# Editing a minibinder against aspartate 1-decarboxylase

The target is aspartate 1-decarboxylase from the TACK group of archaea, possibly a single domain of it. The site spans strands and loops that mix charged, polar and small hydrophobic side chains.

Target sequence: MPIVLRAKIHGAVVTRKNLEYEGSLTLGEDLLEASGIWPYERVEVYNINNGARFSTYVIKGEPGAVELNGAAARLGEVGDRLIIAAYECVSAPIKPRIVLVRDNKPYKVL

Starting binder, 74 residues: DVEAAIAALTPEERRELERSLARRLSEYGGPPSPEIVRNIARVVLQRLSDEHPGVRRLHRVLSEEFDRIDAAEQ

Structure prediction before any mutation:
């Protein structure tokens, strides 16, 4: 069964790096709600600015938060723009939910 | 209207904004593009907004301008 894109957050800007925290990606609760991505869900993260690609899990943060924690903090800088993607194993095609971001808030859901 | 919001900053707010911007820009690996400078500015303005009303006003005005620039570059 294919693994397909289920949800994508496009254009989140890193607000903080927390080297001493557990490895994770903190995303504002409004982005999680708009995308349908759950706390502790595995996501793929693509750093548009440096080309890094990595997997981690998401934790819930306050609106506007986009934080690289633990080892992930070495894969980007404050100010870098990210793509965050969640995938799903499916038996039939699905339409992914794509969230466009402005000022780290959901701007438009495609 | 950005100029008015900048002029309305207290001396403390101006110093905190300038210090925070300089620190973040110097910490960025490599020379930042204009987009990265705008992104860093958004982050700094947002962080200082909770404690600094003048910065909060500047953030609102400057975010509108940044949104316009970002849209034109898309």
């Amino acid at each position: 069964m294919p693994i397909v894109l289920r949800a994508k957050i496009h254009g989140a800007v890193v607000t903080r790096k927390n080297l001493e925290y557990e490895g994770s990606l903190t995303l504002g609760e409004d982005l999680l709600e708009a995308s349908g991505i759950w706390p502790y869900e595995r996501v793929e993260v693509y750093n548009i600015n440096n080309g890094a690609r990595f997997s981690t899990y998401v934790i819930k943060g306050e609106p506007g938060a986009v934080e690289l924690n633990g080892a992930a903090a070495r894969l980007g800088e404050v100010g870098d723009r990210l793509i965050i993607a969640a995938y799903e194993c499916v038996s039939a095609p699905i339409k992914p939910r794509i969230v466009l971001v402005r000022d780290n808030k959901p701007y438009k859901v495609l | 209207d950005v100029e008015a919001a900048i002029a309305a900053l207290t001396p403390e707010e101006r110093r905190e904004l300038e210090r925070s911007l300089a620190r973040r820009l110097s910490e960025y690996g490599g020379p930042p593009s204009p987009e990265i400078v705008r992104n860093i500015a958004r982050v700094v303005l947002q962080r200082l907004s909770d404690e600094h009303p003048g910065v909060r006003r500047l953030h609102r005005v400057l975010s509108e301008e940044f949104d316009r620039i970002d849209a034109a570059e898309q």

All structures and outcomes here come from comparing computed models of the complex, not from measurement. Each design edits the current lead, the best binder so far.

## Design 1: Arg42His

Binder Arg42, in helix 3, forms a salt bridge with target Asp103. What does histidine do here?

Prediction: The design ranks lower and has no reliable placement on the target. Histidine, shorter and mostly neutral, probably cannot replace the charge pairing.

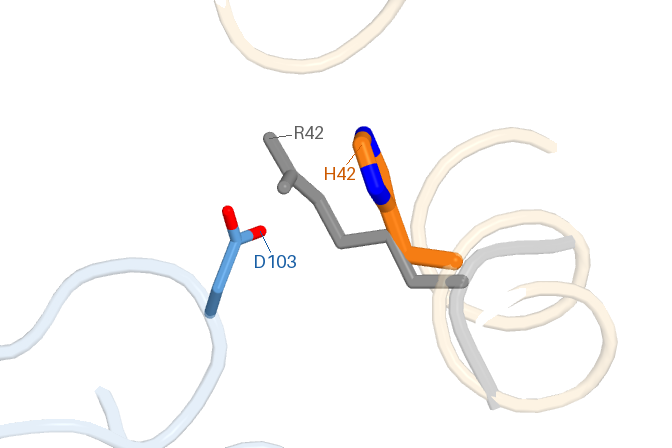
Arg42His beside target Asp103, with the old side chain gray, the new one orange and target residues blue. Each close-up shows one of several predicted models, with close polar atoms joined by dashes; the text follows the consensus of the predictions, so the two can differ.

## Design 2: Val37Ala, His59Tyr

Binder Val37 in helix 3 has no steady target contact, while His59 in helix 4 grazes target Asp103. What follows from shrinking one and enlarging the other?

Prediction: The pair is expected to reduce affinity greatly. No dependable binding mode emerges, and the sparse original contacts do not explain why.

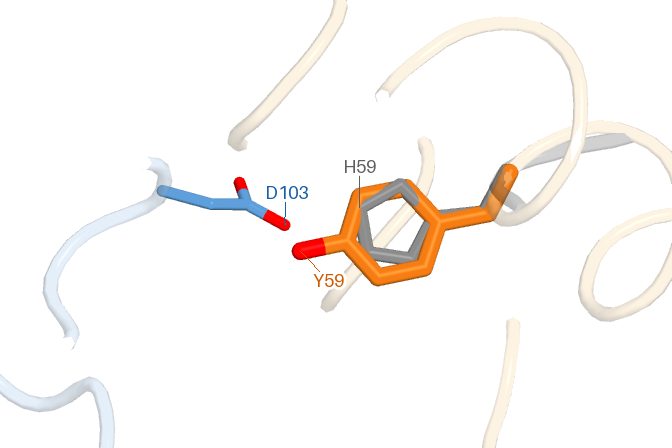
His59Tyr overlaid on the lead's pose, near target Asp103.

## Design 3: Gly29Lys, Ile40Trp, Arg47Tyr

Binder loop residue Gly29 brushes target Glu77. In helix 3, Ile40 skims target Val78 and Gly79, and Arg47 hydrogen-bonds to the backbone of target Thr15, near Arg16. How do lysine and two aromatics fare?

Prediction: They rank far lower, leaving the docking uncertain. Added bulk may crowd the interface, but no single edit can be blamed.

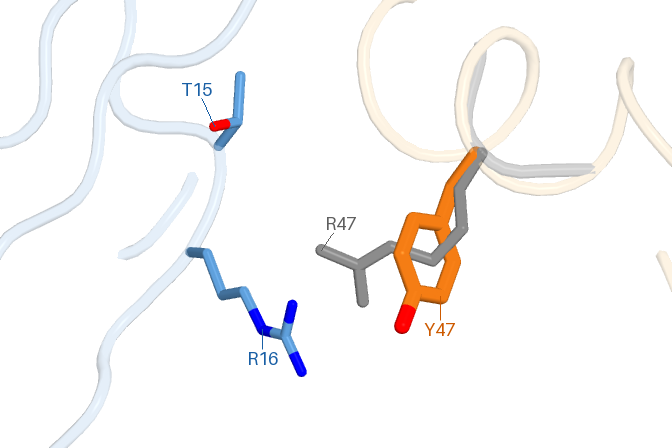
Arg47Tyr overlaid on the lead's pose, near target Thr15 and Arg16.

## Design 4: Glu35Ile

Binder Glu35, in helix 3, makes a salt bridge with target Arg81. What if it becomes hydrophobic?

Prediction: The edit is predicted to be very harmful, and the binder finds no clear position. A polar side chain probably suits this charged neighborhood better.

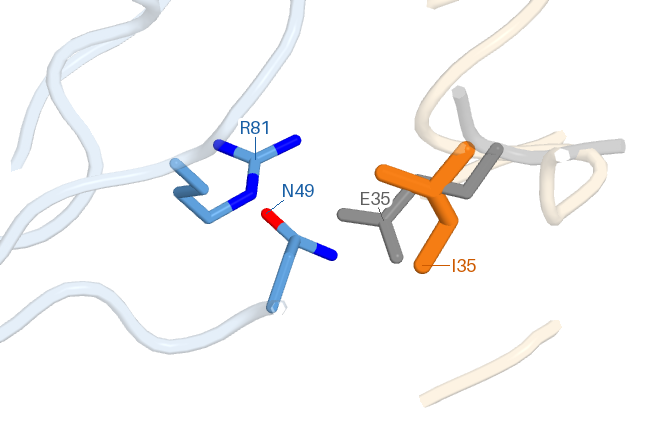
Glu35Ile overlaid on the lead's pose, near target Asn49 and Arg81.

## Design 5: Asp1Gly, Tyr28Arg, Ile36Val

Binder Asp1 has no steady target contact. Loop residue Tyr28 rests on target Glu77 and hydrogen-bonds to Asp80, while Ile36 in helix 3 meets target Asn49. What does changing all three do?

Prediction: The combination is expected to enhance affinity and becomes the current lead. Arg28 still rests on target Glu77, forms a salt bridge with Asp80 and hydrogen-bonds to the Val78 backbone. Val36 meets target Gly79, and Gly1 stays uninvolved.

Binder Gly29 gains a backbone hydrogen bond to target Glu77, while binder Arg47 loses its bond to target Thr15. A positive charge beside two acids plausibly helps, though its effect is not isolated.

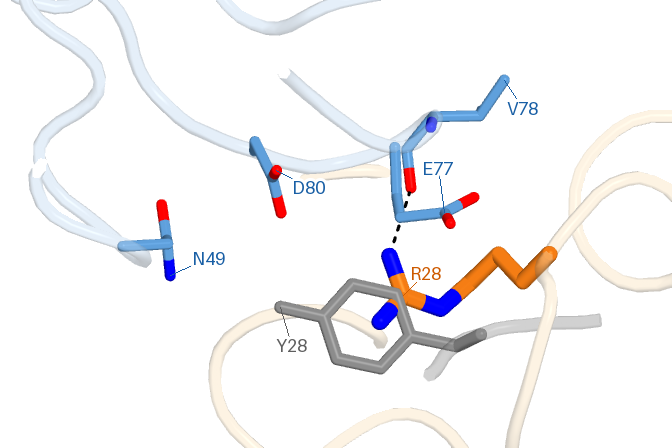
Tyr28Arg with target Asn49, Glu77, Val78 and Asp80.

## Design 6: Arg28His, Gln46Asp

Binder Arg28 engages target Glu77, Val78 and Asp80, and Gln46 in helix 3 lies against target Asp103 and Lys105. How do histidine and aspartate compare?

Prediction: This design ranks far lower. His28 keeps the other contacts but loses the bridge to target Asp80. Asp46 pairs with target Lys105 yet sits near the like-charged Asp103, which loses its bridge to binder Arg42. Both lost attraction and new repulsion may contribute.

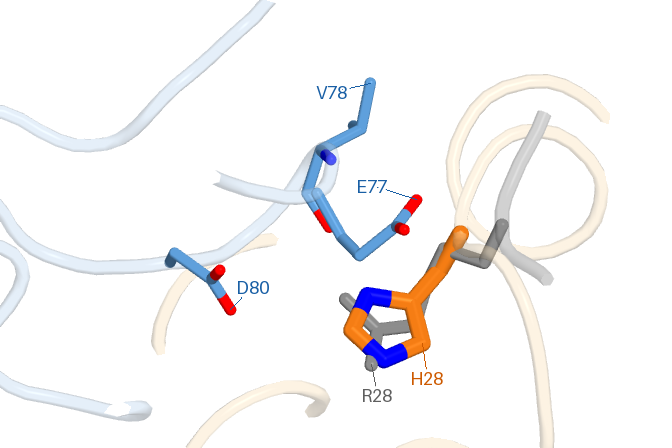
Arg28His with target Glu77, Val78 and Asp80.

## Design 7: Glu27Leu

Binder Glu27, in helix 2, lightly touches target Arg16, Lys17, Glu77 and Val78. What does leucine bring?

Prediction: Reduced affinity is expected, although Leu27 settles against target Val78. That packing may not repay the loss of a negative charge near two basic residues.

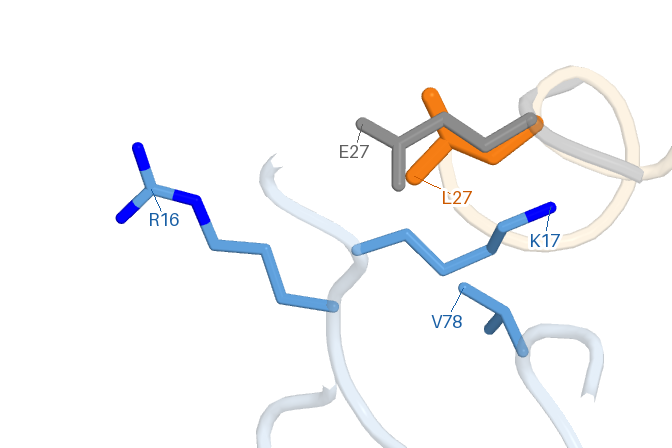
Glu27Leu with target Arg16, Lys17 and Val78.

## Design 8: Arg24Lys, Arg28Pro, Gly29Asp

Binder Arg24 in helix 2 leans on target Val78, Arg28 pairs with target Asp80, and Gly29 bonds to target Glu77. What comes of rewriting this stretch?

Prediction: The edits are predicted to be very harmful, with no trustworthy docking. Proline removes the positive charge and restricts the loop, while Asp29 may repel target Glu77.

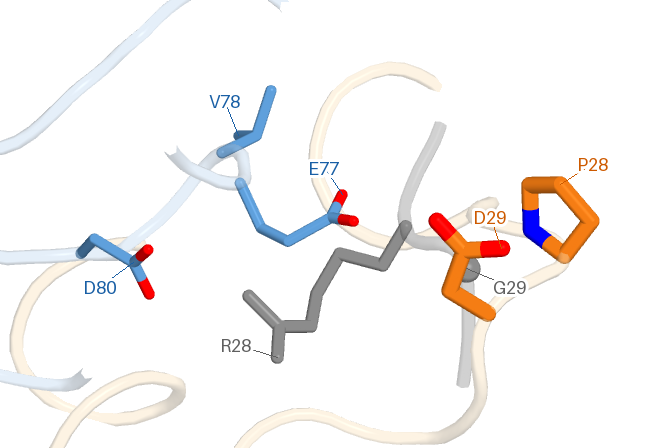
Arg28Pro and Gly29Asp overlaid on the lead's pose, near target Glu77, Val78 and Asp80.

## Design 9: Arg28Lys, Glu35Leu, Arg42Gly

Binder Arg28 and Arg42 pair with target Asp80 and Asp103, respectively. Binder Glu35 now only grazes target Asn49 and Arg81. Where do these replacements rank?

Prediction: They rank lower. Both salt bridges vanish, and Leu35 makes no steady contact. Lys28 merely brushes target Glu77 and Val78, suggesting that arginine's broad hydrogen-bonding tip matters beyond its charge, though the other edits cloud that reading.

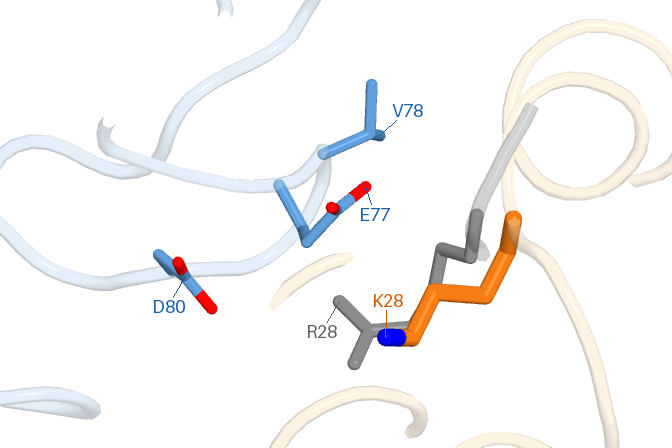
Arg28Lys with target Glu77, Val78 and Asp80.

## Design 10: Gly29Trp, Val43Ile, Gln46Glu

Binder Gly29 bonds to target Glu77. In helix 3, Val43 nestles against target Val13, Asp103 and Asn104, and Gln46 against target Asp103 and Lys105. What do extra bulk and an acid do?

Prediction: They are expected to reduce affinity sharply, and the complex has no convincing arrangement. Crowding at binder positions 29 or 43, or repulsion between Glu46 and target Asp103, could be responsible.

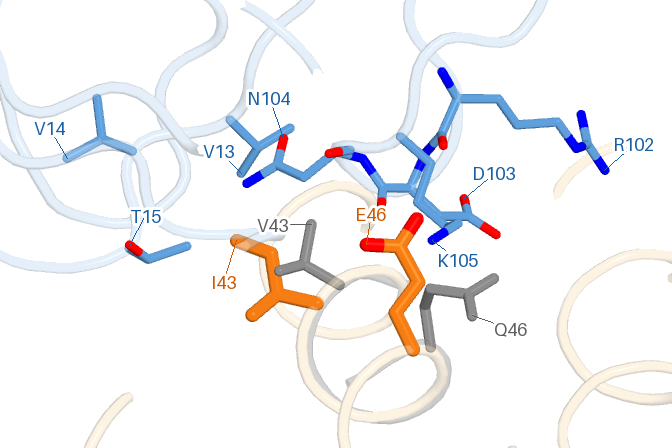
Val43Ile and Gln46Glu overlaid on the lead's pose, near target Val13, Asp103, Asn104 and Lys105.

## Design 11: Arg24Ala

Binder Arg24 lies against target Val78. What happens when it is trimmed to alanine?

Prediction: The edit is predicted to be helpful and joins the current lead. Ala24 scarcely reaches target Val78, and binder Arg23 now approaches the like-charged target Arg16. These contacts do not explain the gain; perhaps a long, charged side chain is costly to accommodate here.

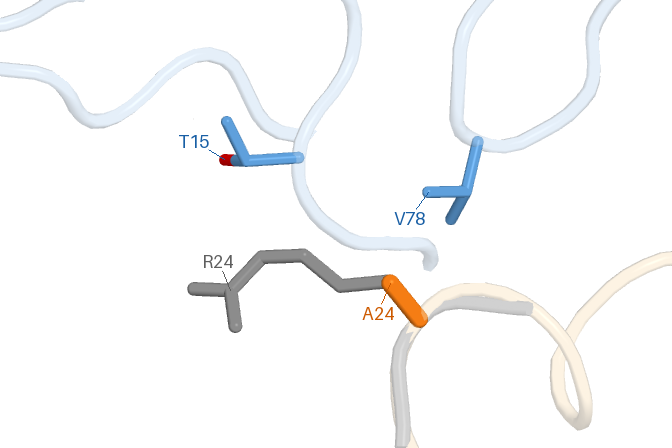
Arg24Ala with target Thr15 and Val78.

## Design 12: His52Tyr

Binder His52 sits in a loop without steady target contact. Does tyrosine make a difference?

Prediction: The edit is predicted to be harmless, ranking about level, and is not kept. Tyr52 also makes no lasting contact, which likely explains the result.

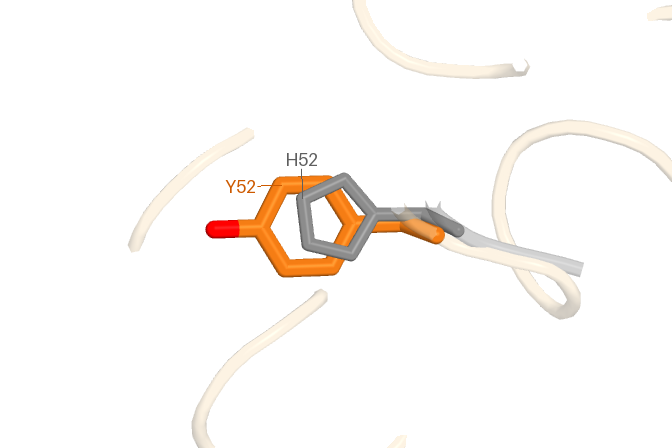
His52Tyr, with no target residue close enough to draw.

## Design 13: Glu27Asp, Arg28Pro, Arg42Glu

Binder Glu27 skims target Thr15 through Lys17, Glu77 and Val78. Binder Arg28 and Arg42 bridge to target Asp80 and Asp103. How does this trio of edits fare?

Prediction: It ranks far lower, without a credible placement. Losing both arginines and putting an acid near target Asp103 probably spoils the charge match.

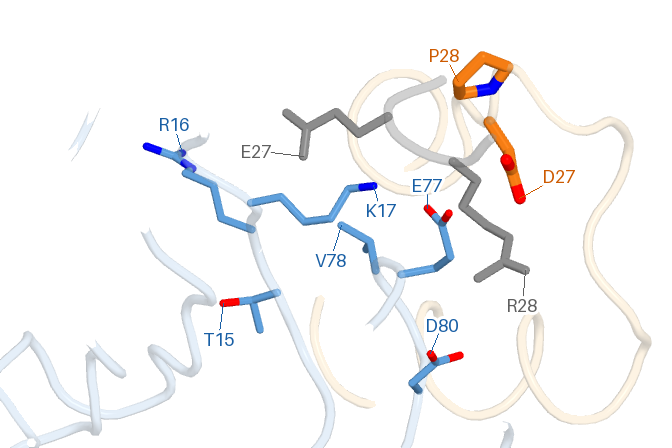
Glu27Asp and Arg28Pro overlaid on the lead's pose, near target Arg16, Lys17, Glu77, Val78 and Asp80.

## Design 14: Arg23Lys, Asp67Glu

Binder Arg23 in helix 2 lies near target Arg16, and Asp67 in helix 4 forms a salt bridge with target Arg102. What do two charge-preserving edits do?

Prediction: A large reduction in affinity is expected. Lys23 has no steady contact, while Glu67 keeps the bridge and lies against target Arg102. Binder Glu35 regains its bridge to target Arg81, but binder Ile40 loses its packing against target Val78. These mixed changes do not explain so large a drop.

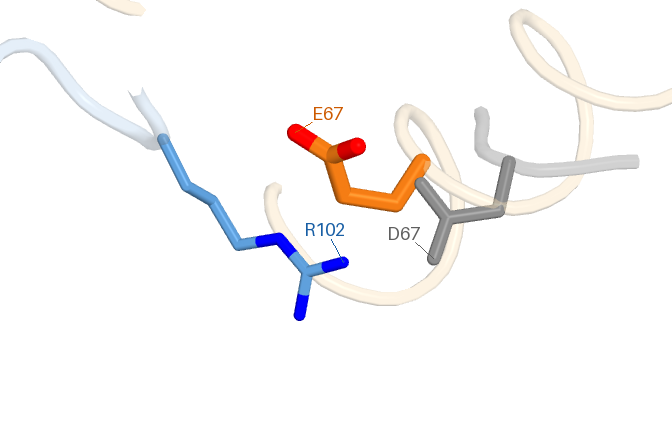
Asp67Glu with target Arg102.

## Design 15: Ala24Lys, Ile40Leu

Binder Ala24 just reaches target Val78, and Ile40 sits against target Val78 and Gly79. What follows from lengthening one and moving the other's branch point?

Prediction: The pair is predicted to be very harmful. Lys24 touches target Val78 and hydrogen-bonds to the Thr15 backbone, and Leu40 keeps both partners, so the contacts offer little explanation. A long side chain at 24 may again be costly, or leucine may fit less snugly.

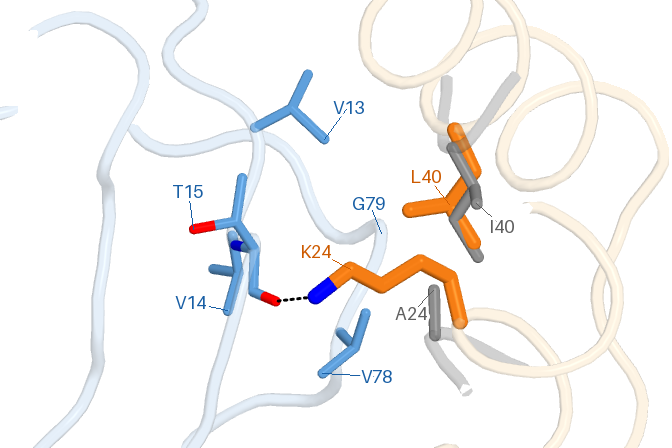
Ile40Leu and Ala24Lys with target Val13, Thr15, Val78 and Gly79.

## Design 16: Asn39Gln, Gln46Arg, His52Phe

Binder Asn39 in helix 3 fits against target Val13, Gly79 and Arg81, hydrogen-bonding to the Gly79 backbone. Binder Gln46 touches target Asp103 and Lys105, while His52 has no steady partner. How do larger residues compare?

Prediction: The design ranks lower. Gln39 loses target Gly79, Arg46 keeps its partners but brings like charge to target Lys105, and Phe52 remains uninvolved. The missing hydrogen bond and the repulsion are both plausible causes.

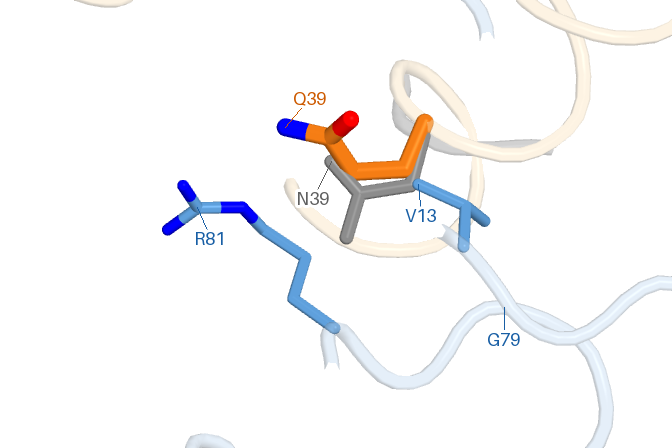
Asn39Gln with target Val13, Gly79 and Arg81.

## Design 17: Val36Ile, Gln46Ala

Binder Val36 rests on target Gly79, and Gln46 on target Asp103 and Lys105. What happens when one grows and the other shrinks?

Prediction: The pair is expected to enhance affinity and becomes the current lead. Ile36 stays on target Gly79, Ala46 keeps only target Asp103, and binder Arg42 loses its bridge to that aspartate. The contacts do not explain the gain, which could reflect fuller packing at 36 or less crowding at 46.

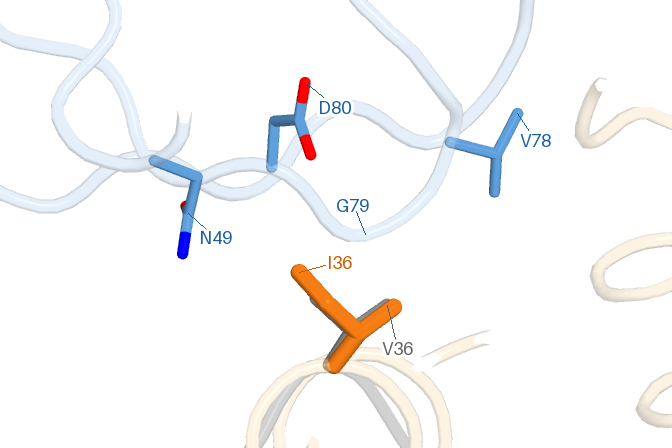
Val36Ile with target Asn49, Val78, Gly79 and Asp80.

## What this target wants from a binder

Design 17 is the overall best and ranks far higher than the start. It carries Asp1Gly, Arg24Ala, Tyr28Arg and Gln46Ala, with position 36 back to isoleucine.

Final binder: GVEAAIAALTPEERRELERSLARALSERGGPPSPEIVRNIARVVLARLSDEHPGVRRLHRVLSEEFDRIDAAEQ

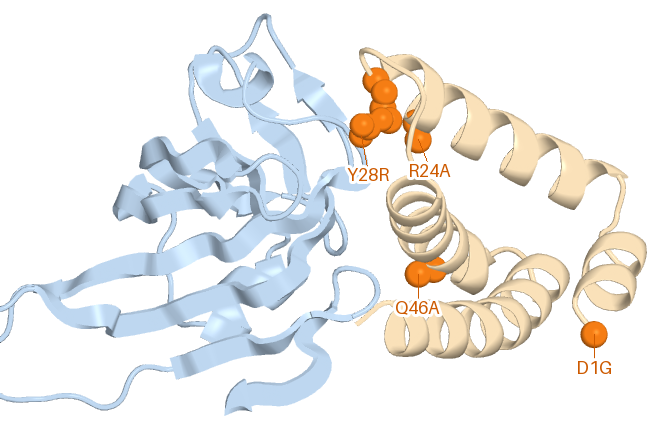
The final complex, with the target pale blue, the binder pale orange and side chains that differ from the start as orange spheres.

The final interface is modelled with confidence, and the predictions favor a close hold on target Glu77 through Arg81. Binder Arg28 pairs with target Asp80 and bonds to the Val78 backbone, while binder Gly29 and Asn39 hydrogen-bond to target Glu77 and Gly79, respectively. Branched hydrophobic side chains supply packing: binder Ile36 and Ile40 around target Gly79, and binder Val43 against target Val13. In helix 4, binder His59 bonds to target Asp103, and Asp67 pairs with target Arg102.

The predictions also favor alanine at binder position 24, alanine at 46 alongside Ile36, and keeping Glu27, Glu35 and Arg42, although none of these three makes a final salt bridge. They disfavor hydrophobic replacements at 27 and 35. On the less certain evidence of combined edits, they also disfavor replacing Arg28, enlarging Gly29 or Asn39, and placing either charge at 46.